The target is the bacterial copper-sensing transcriptional repressor CsoR.

Target sequence: MGSHHKHHKSVINRLARIEGHVRSIKEMASNHRDCGDLLIQIAAARSALDNVGKLILKDHLRECVVEGVESGNKDKVLADLEEALNQFIR

Starting minibinder sequence: PSTPPEDDDEARARWYARAAYADAHPSPEMKRAVRSAARALRALMAGSEGEARAERVVRYIRDLYGL

Folding the sequences together gives this model.
């Protein structure tokens, strides 16, 4: 309960910051700022977004393992984890 | 500064980039949580048909988080 709630707030806060960052990049492009500077900003925003995904995935991995322990369905746990990793990384 | 500058689009973007860099890598807390989950998965699958598959999953998870 609490850990899911706290991670949702952190996810939302980080996404809000990334939203502001992308908005700033849009303004830079509109103002014809240097392409190299735009690429640096895009790379930073991409890395931050990737890490938000890792934060969400961390909670999902824990949930899958707990469910597997409680249910005893080992094959389902592995299938769920493999699917989550494939969806995130592709 | 703790808030982004309002008056300069390049200064504002640099502020966001610095904040983004700080958030670009898994935190020690996140790494600890992932290590714990990986250990639990290994324990769950030990001696079972899925043990080798679980080991591959754990290795992938660890690589993803820089462990």
């Amino acid at each position: 309960m609490g850990s899911h709630h706290k991670h949702h707030k952190s996810v939302i806060n980080r996404l809000a910051r990334i939203e502001g960052h992308v908005r700033s990049i849009k303004e830079m492009a509109s103002n014809h700022r240097d392409c190299g500077d735009l690429l640096i900003q895009i790379a930073a925003a991409r890395s931050a977004l990737d890490n938000v995904g890792k934060l969400i995935l961390k909670d999902h991995l824990r949930e899958c393992v707990v469910e597997g322990v409680e249910s005893g369905n080992k094959d389902k746990v592995l299938a769920d984890l493999e699917e989550a990793l494939n969806q995130f990384i592709r | 500064p703790s808030t982004p500058p309002e008056d300069d689009d390049e200064a504002r973007a640099r502020w966001y980039a610095r904040a983004a860099y700080a958030d670009a890598h898994p935190s020690p807390e996140m790494k600890r949580a992932v290590r714990s989950a990986a250990r639990a998965l290994r324990a769950l699958m030990a001696g079972s048909e899925g043990e080798a598959r679980a080991e591959r999953v754990v290795r992938y998870i660890r690589d993803l988080y820089g462990l």

All structures and outcomes described here were computed, and none was measured in a binding experiment.

In trial 1, M45D was predicted to bind far worse than the starting design, which remained the parent. Met45, in binder helix 2, had rested against the target's Lys74 and Leu78. The variant could not be placed reliably, possibly because a short, charged side chain is costly to bury against leucine.

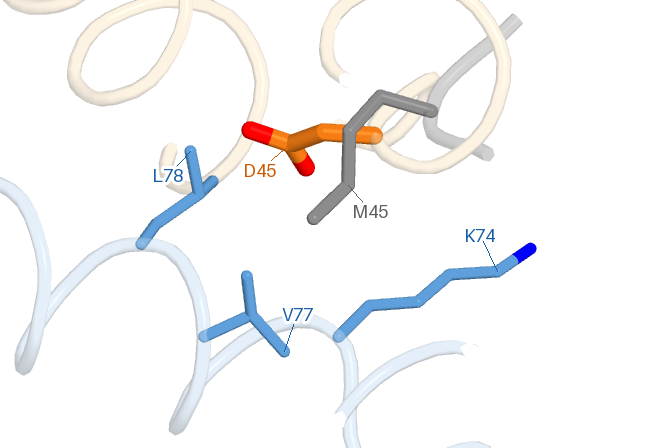
M45D overlaid on the parent's pose, with the old side chain gray, the new one orange, and target Lys74, Val77 and Leu78 blue. Only one of the repeated predictions is pictured each time, with dashes for its possible hydrogen bonds; the discussion ignores those that don't recur across predictions.

G50H+Y60R, in trial 2, was predicted to bind better and became the parent. In binder helix 3, Gly50 had only grazed target Leu78, whereas histidine lay against Lys74, Asp75 and Leu78. Arg60 kept the tyrosine's contact with target Leu85, lost Ile89 and hydrogen-bonded to Asn86. Binder Ala37 and Leu41 also gained nonpolar contacts. Filling space at 50 or adding a polar tip at 60 could each have helped, but their effects were not separated.

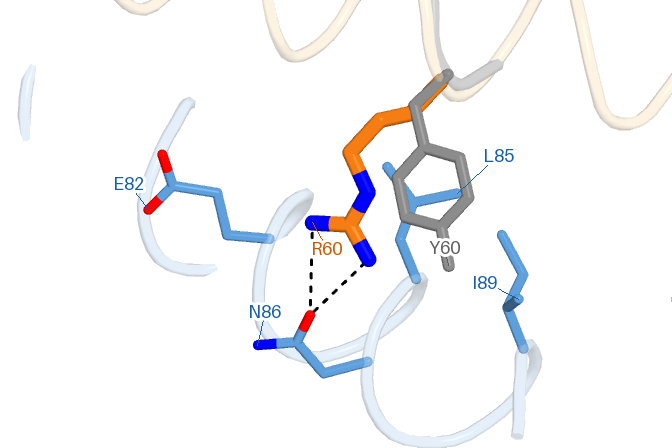
Y60R beside target Glu82, Leu85, Asn86 and Ile89.

Trial 3, E10D, left predicted binding about the same and was not kept. Either acid at this helix 1 position formed a salt bridge with target Arg33, suggesting that the pairing can accommodate a shorter side chain.

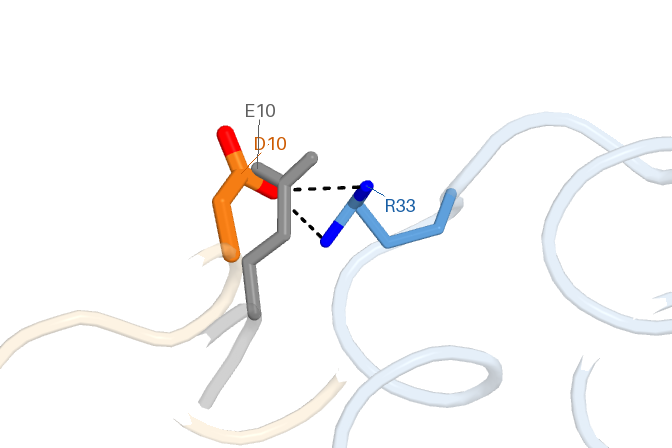
E10D with target Arg33.

The model rated A17L, in trial 4, more likely to bind, and it was carried forward. Ala17 in binder helix 1 had made only glancing contact with target His21, Gln41 and Ala44. Leucine reached target Ile40, plausibly burying more nonpolar surface. Nearby, the backbone of binder Ala13 gained a hydrogen bond to target Gln41 and binder Tyr21 met target Ala44, although binder Asp9 lost its hydrogen bond to target Asn31.

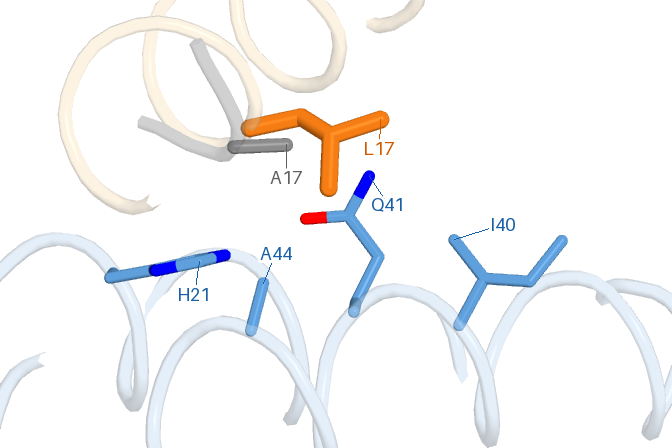
A17L among target His21, Ile40, Gln41 and Ala44.

Trial 5 combined P26R+L64A, which was predicted to be severely damaging and was dropped. Pro26, in a binder loop, had brushed target Asn51 and Lys54, while arginine found no lasting partner. In helix 3, Ala64 preserved the backbone hydrogen bond to target Lys54 but exchanged leucine's packing against Lys54 and Phe88 for contact with Ile89. Several helix 1 contacts shifted too. Lost nonpolar bulk, a loop loosened by removing proline, or both may have been responsible.

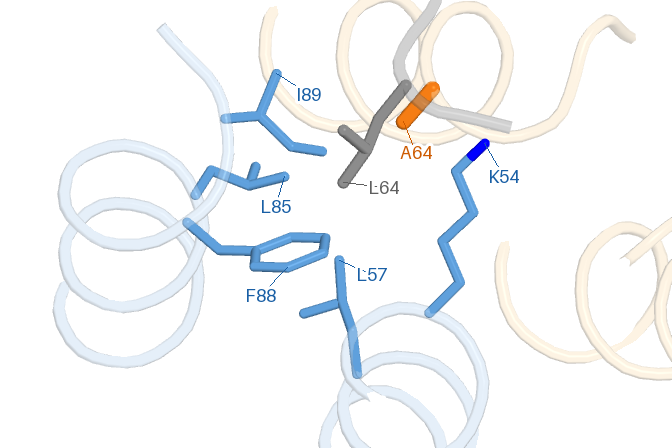
L64A with target Lys54, Leu57, Leu85, Phe88 and Ile89.

A40T+R53K was predicted to be tolerated in trial 6, with no gain to displace the parent. Thr40 in binder helix 2 made fuller contact with target Val65 than alanine had. In helix 3, Arg53 had formed salt bridges with target Asp75 and Glu82; lysine kept only the latter, while still touching Leu78. A new hydrogen bond from binder His50 to target Asp75 may have helped offset the loss.

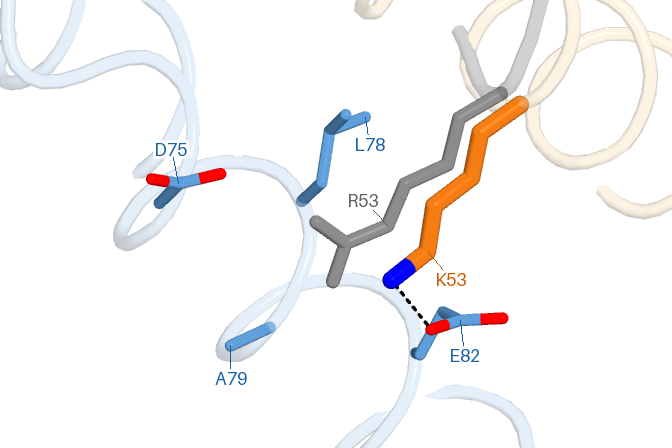
R53K near target Asp75, Leu78, Ala79 and Glu82.

With S48Q+Y65Q, in trial 7, the design was far less likely to bind, by the model, and the parent stayed. Ser48 in a binder loop had touched target Lys74. Tyr65 in helix 3 had lain against target Lys54 and Lys58 and hydrogen-bonded to their backbones. Losing an aromatic ring beside the lysines' hydrocarbon stems is a plausible cause, but the variant had no dependable placement, and the loop replacement may have contributed.

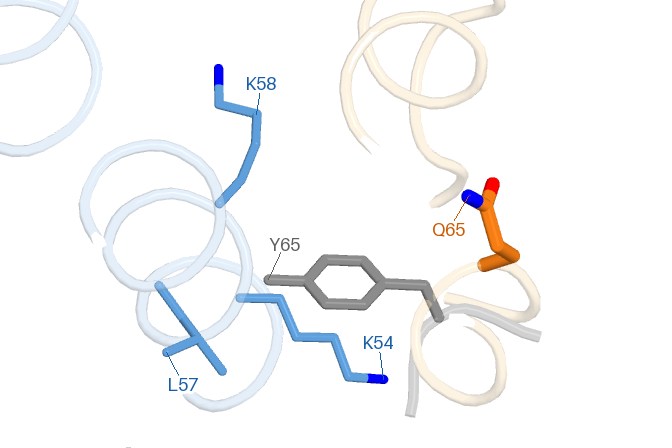
Y65Q overlaid on the parent's pose, with target Lys54, Leu57 and Lys58.

In trial 8, A37L made little difference to predicted binding and was set aside. Ala37 in binder helix 2 already touched target Leu61, and leucine added Arg62. Meanwhile binder Met45 lost contact with target Val77, so the extra bulk may simply have traded one contact for another.

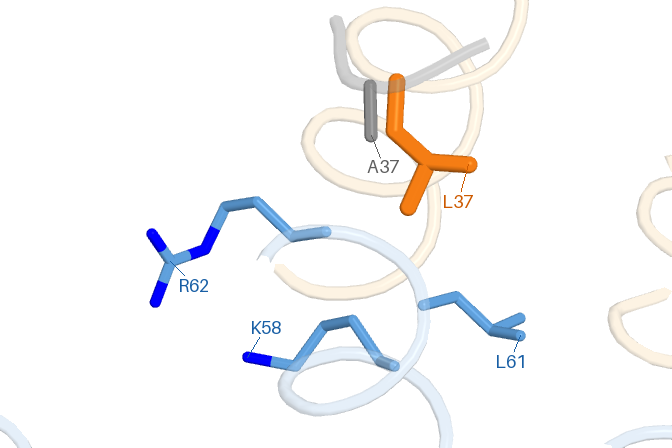
A37L beside target Lys58, Leu61 and Arg62.

Trial 9, A24S+A52E, was predicted to be neutral and was not adopted. Serine at binder loop position 24 sat against target Ser47, as alanine had, without a new hydrogen bond to the target. Neither alanine nor glutamate at 52, in helix 3, consistently engaged CsoR.

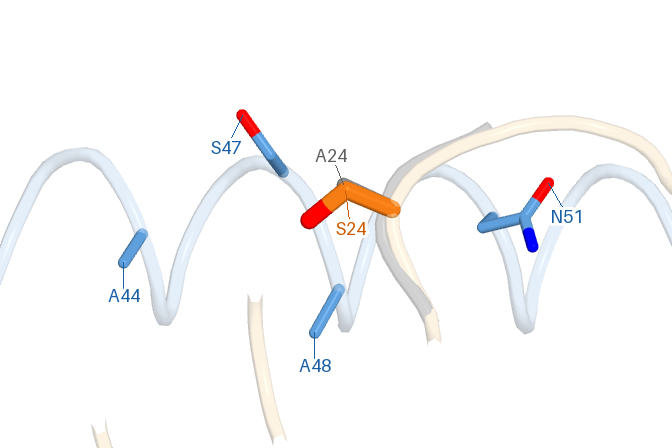
A24S with target Ala44, Ser47, Ala48 and Asn51.

Y21R+A38L was predicted to be advantageous in trial 10 and became the parent. In binder helix 1, Tyr21 had rested on target Ala44, whereas arginine only skimmed Ile40 and Ala44. In helix 2, Leu38 reached target Leu61, where alanine had lacked a regular partner. Binder Pro26 and Leu44 gained contacts with target Lys54 and Lys74 respectively, while binder Leu41 lost target Leu78. The new leucine pairing offers a hydrophobic explanation, though neither replacement was tried alone.

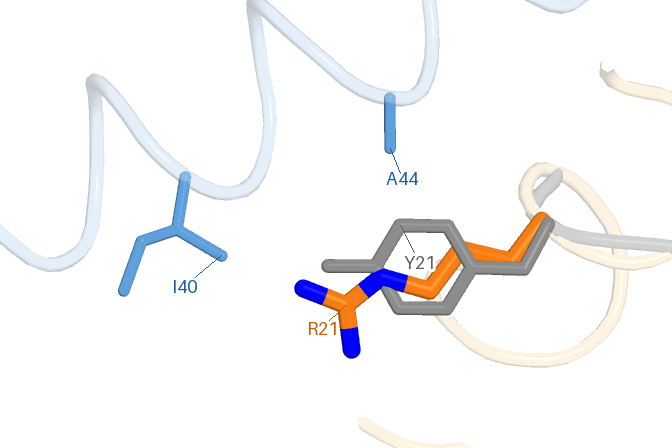
Y21R near target Ile40 and Ala44.

In trial 11, R14Q+Y65F was predicted to bind about as well as the parent, which was retained. Binder position 14, in helix 1, had no persistent target partner either way. Phe65 gave up tyrosine's hydrogen bonds but lay against target Lys54, Leu57 and Lys58. Together with the Gln65 variant, this suggests that the ring matters more than its hydroxyl.

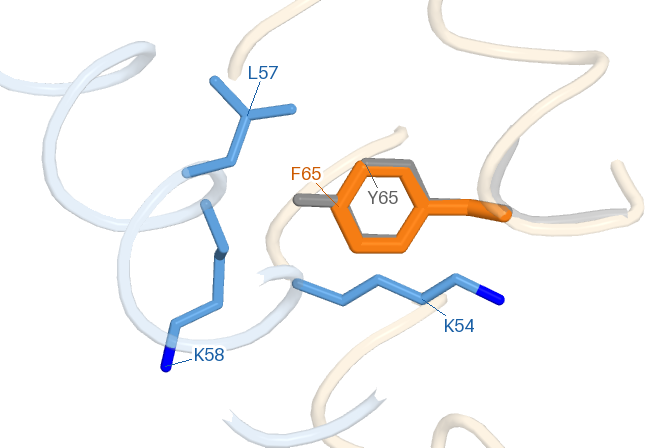
Y65F beside target Lys54, Leu57 and Lys58.

Trial 12 paired M30Q+A37L, leaving predicted binding essentially level and the parent in place. Met30 in binder helix 2 had spanned target Lys54, Leu55 and Lys58, of which glutamine kept only Leu55. Leu37 again added target Arg62, but its neighbor Leu38 lost target Leu61. A new salt bridge from binder Asp23 to target Arg14 may have compensated for some lost packing.

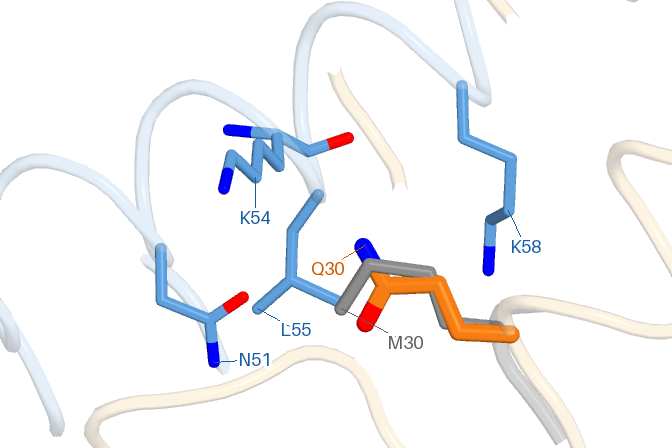
M30Q with target Asn51, Lys54, Leu55 and Lys58.

L38K, in trial 13, was predicted to bind worse and was discarded. Lysine lost the leucine's contact with target Leu61 and found no stable substitute. Binder Ala37 also parted from that residue, and binder Pro26 from target Lys54. This single replacement supports a preference for nonpolar over charged chemistry at position 38.

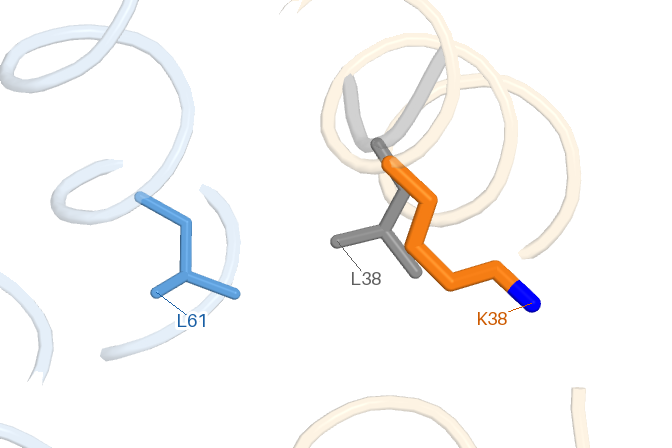
L38K beside target Leu61.

The model found H50N, in trial 14, about as likely to bind as the parent, and it was not kept. Binder His50 had contacted target Lys74, Asp75 and Leu78. Asparagine retained Leu78 and hydrogen-bonded to Asp75, perhaps making up for its smaller surface.

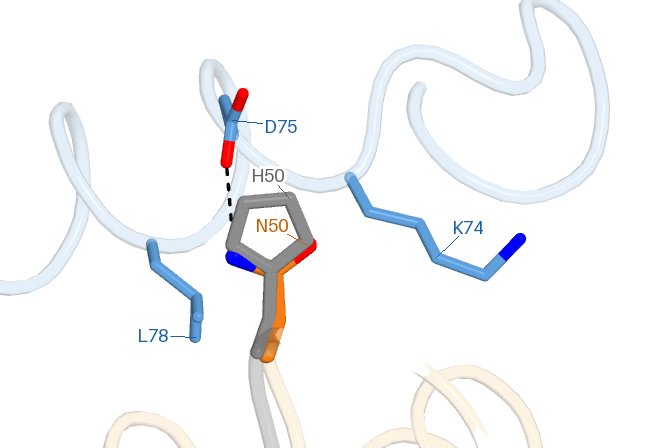
H50N among target Lys74, Asp75 and Leu78.

Trial 15, R53H, was predicted to be tolerated but did not replace the parent. Histidine lost arginine's salt bridges to target Asp75 and Glu82, yet stayed against Leu78 and hydrogen-bonded to Glu82, while binder His50 bonded to Asp75. Hydrogen bonds therefore seemed adequate for this acidic patch.

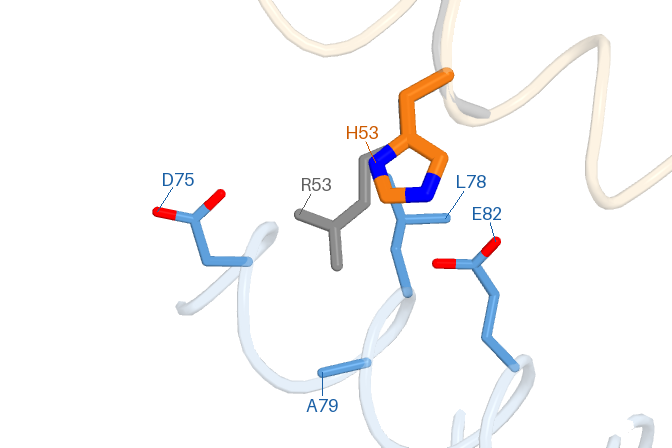
R53H with target Asp75, Leu78, Ala79 and Glu82.

M30Q alone, in trial 16, produced no clear change in predicted binding and was not carried forward. Glutamine lost methionine's contacts with target Lys54 and Lys58, kept Leu55 and hydrogen-bonded to Asn51. Binder Asp23 again paired with target Arg14, so polar gains may have balanced the reduced packing.

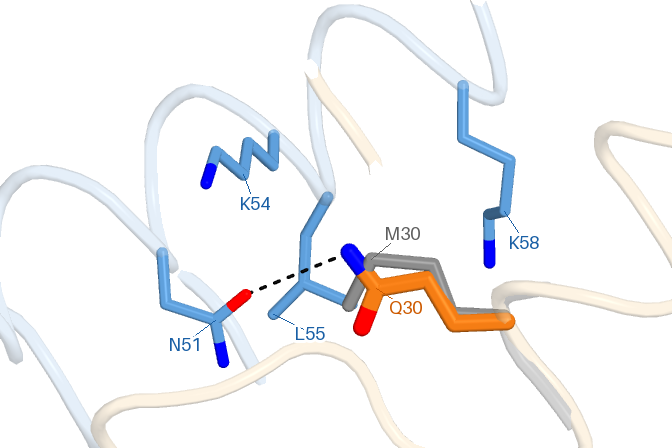
M30Q near target Asn51, Lys54, Leu55 and Lys58.

In trial 17, L64V was predicted to be neutral, and the parent stood. Binder Val64 kept both the backbone hydrogen bond and the packing with target Lys54, while exchanging Phe88 for Ile89. Alanine had lost that Lys54 packing, hinting that a branched nonpolar side chain suffices here, although the alanine variant also carried P26R.

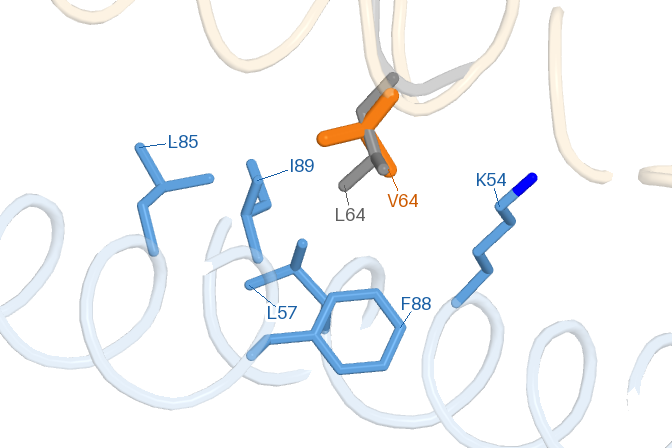
L64V with target Lys54, Leu57, Leu85, Phe88 and Ile89.

The best design overall came from trial 10. It carried A17L+Y21R+A38L+G50H+Y60R and was predicted to bind far better than the start, with a confidently modelled interface.

Final sequence: PSTPPEDDDEARARWYLRAARADAHPSPEMKRAVRSALRALRALMAGSEHEARAERVVRRIRDLYGL

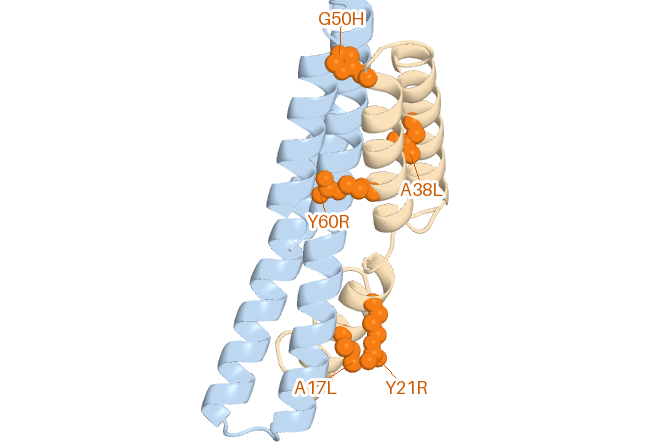
The final complex, with CsoR pale blue, the binder pale orange and side chains that differ from the start as orange spheres.

Against CsoR, the predictions favor broad nonpolar contact. Binder Leu38, Leu41, Met45, Val57 and Ile61 together cover target Leu61, Val65, Leu78, Leu81 and Leu85. On binder helix 1, Leu17 reaches target Ile40 and Tyr16 lies over Gly20, His21 and Ser24. Near target Lys54, the favored binder residues are an aromatic at 65 and leucine or valine at 64.

The polar contacts appear more flexible. Either acid at binder position 10 suits target Arg33, and hydrogen-bonding side chains at 50 and 53 suit target Asp75 and Glu82. Binder Arg12, Asp23 and Arg60 pair with target Glu27, Arg17 and Asn86 respectively, though their individual contributions were not isolated. Extra bulk at binder position 37 brings no predicted benefit. The predictions argue against aspartate at 45 and lysine at 38, both charges facing target leucines, and against P26R+L64A and S48Q+Y65Q, which each alter a loop while removing nonpolar bulk from the end of helix 3.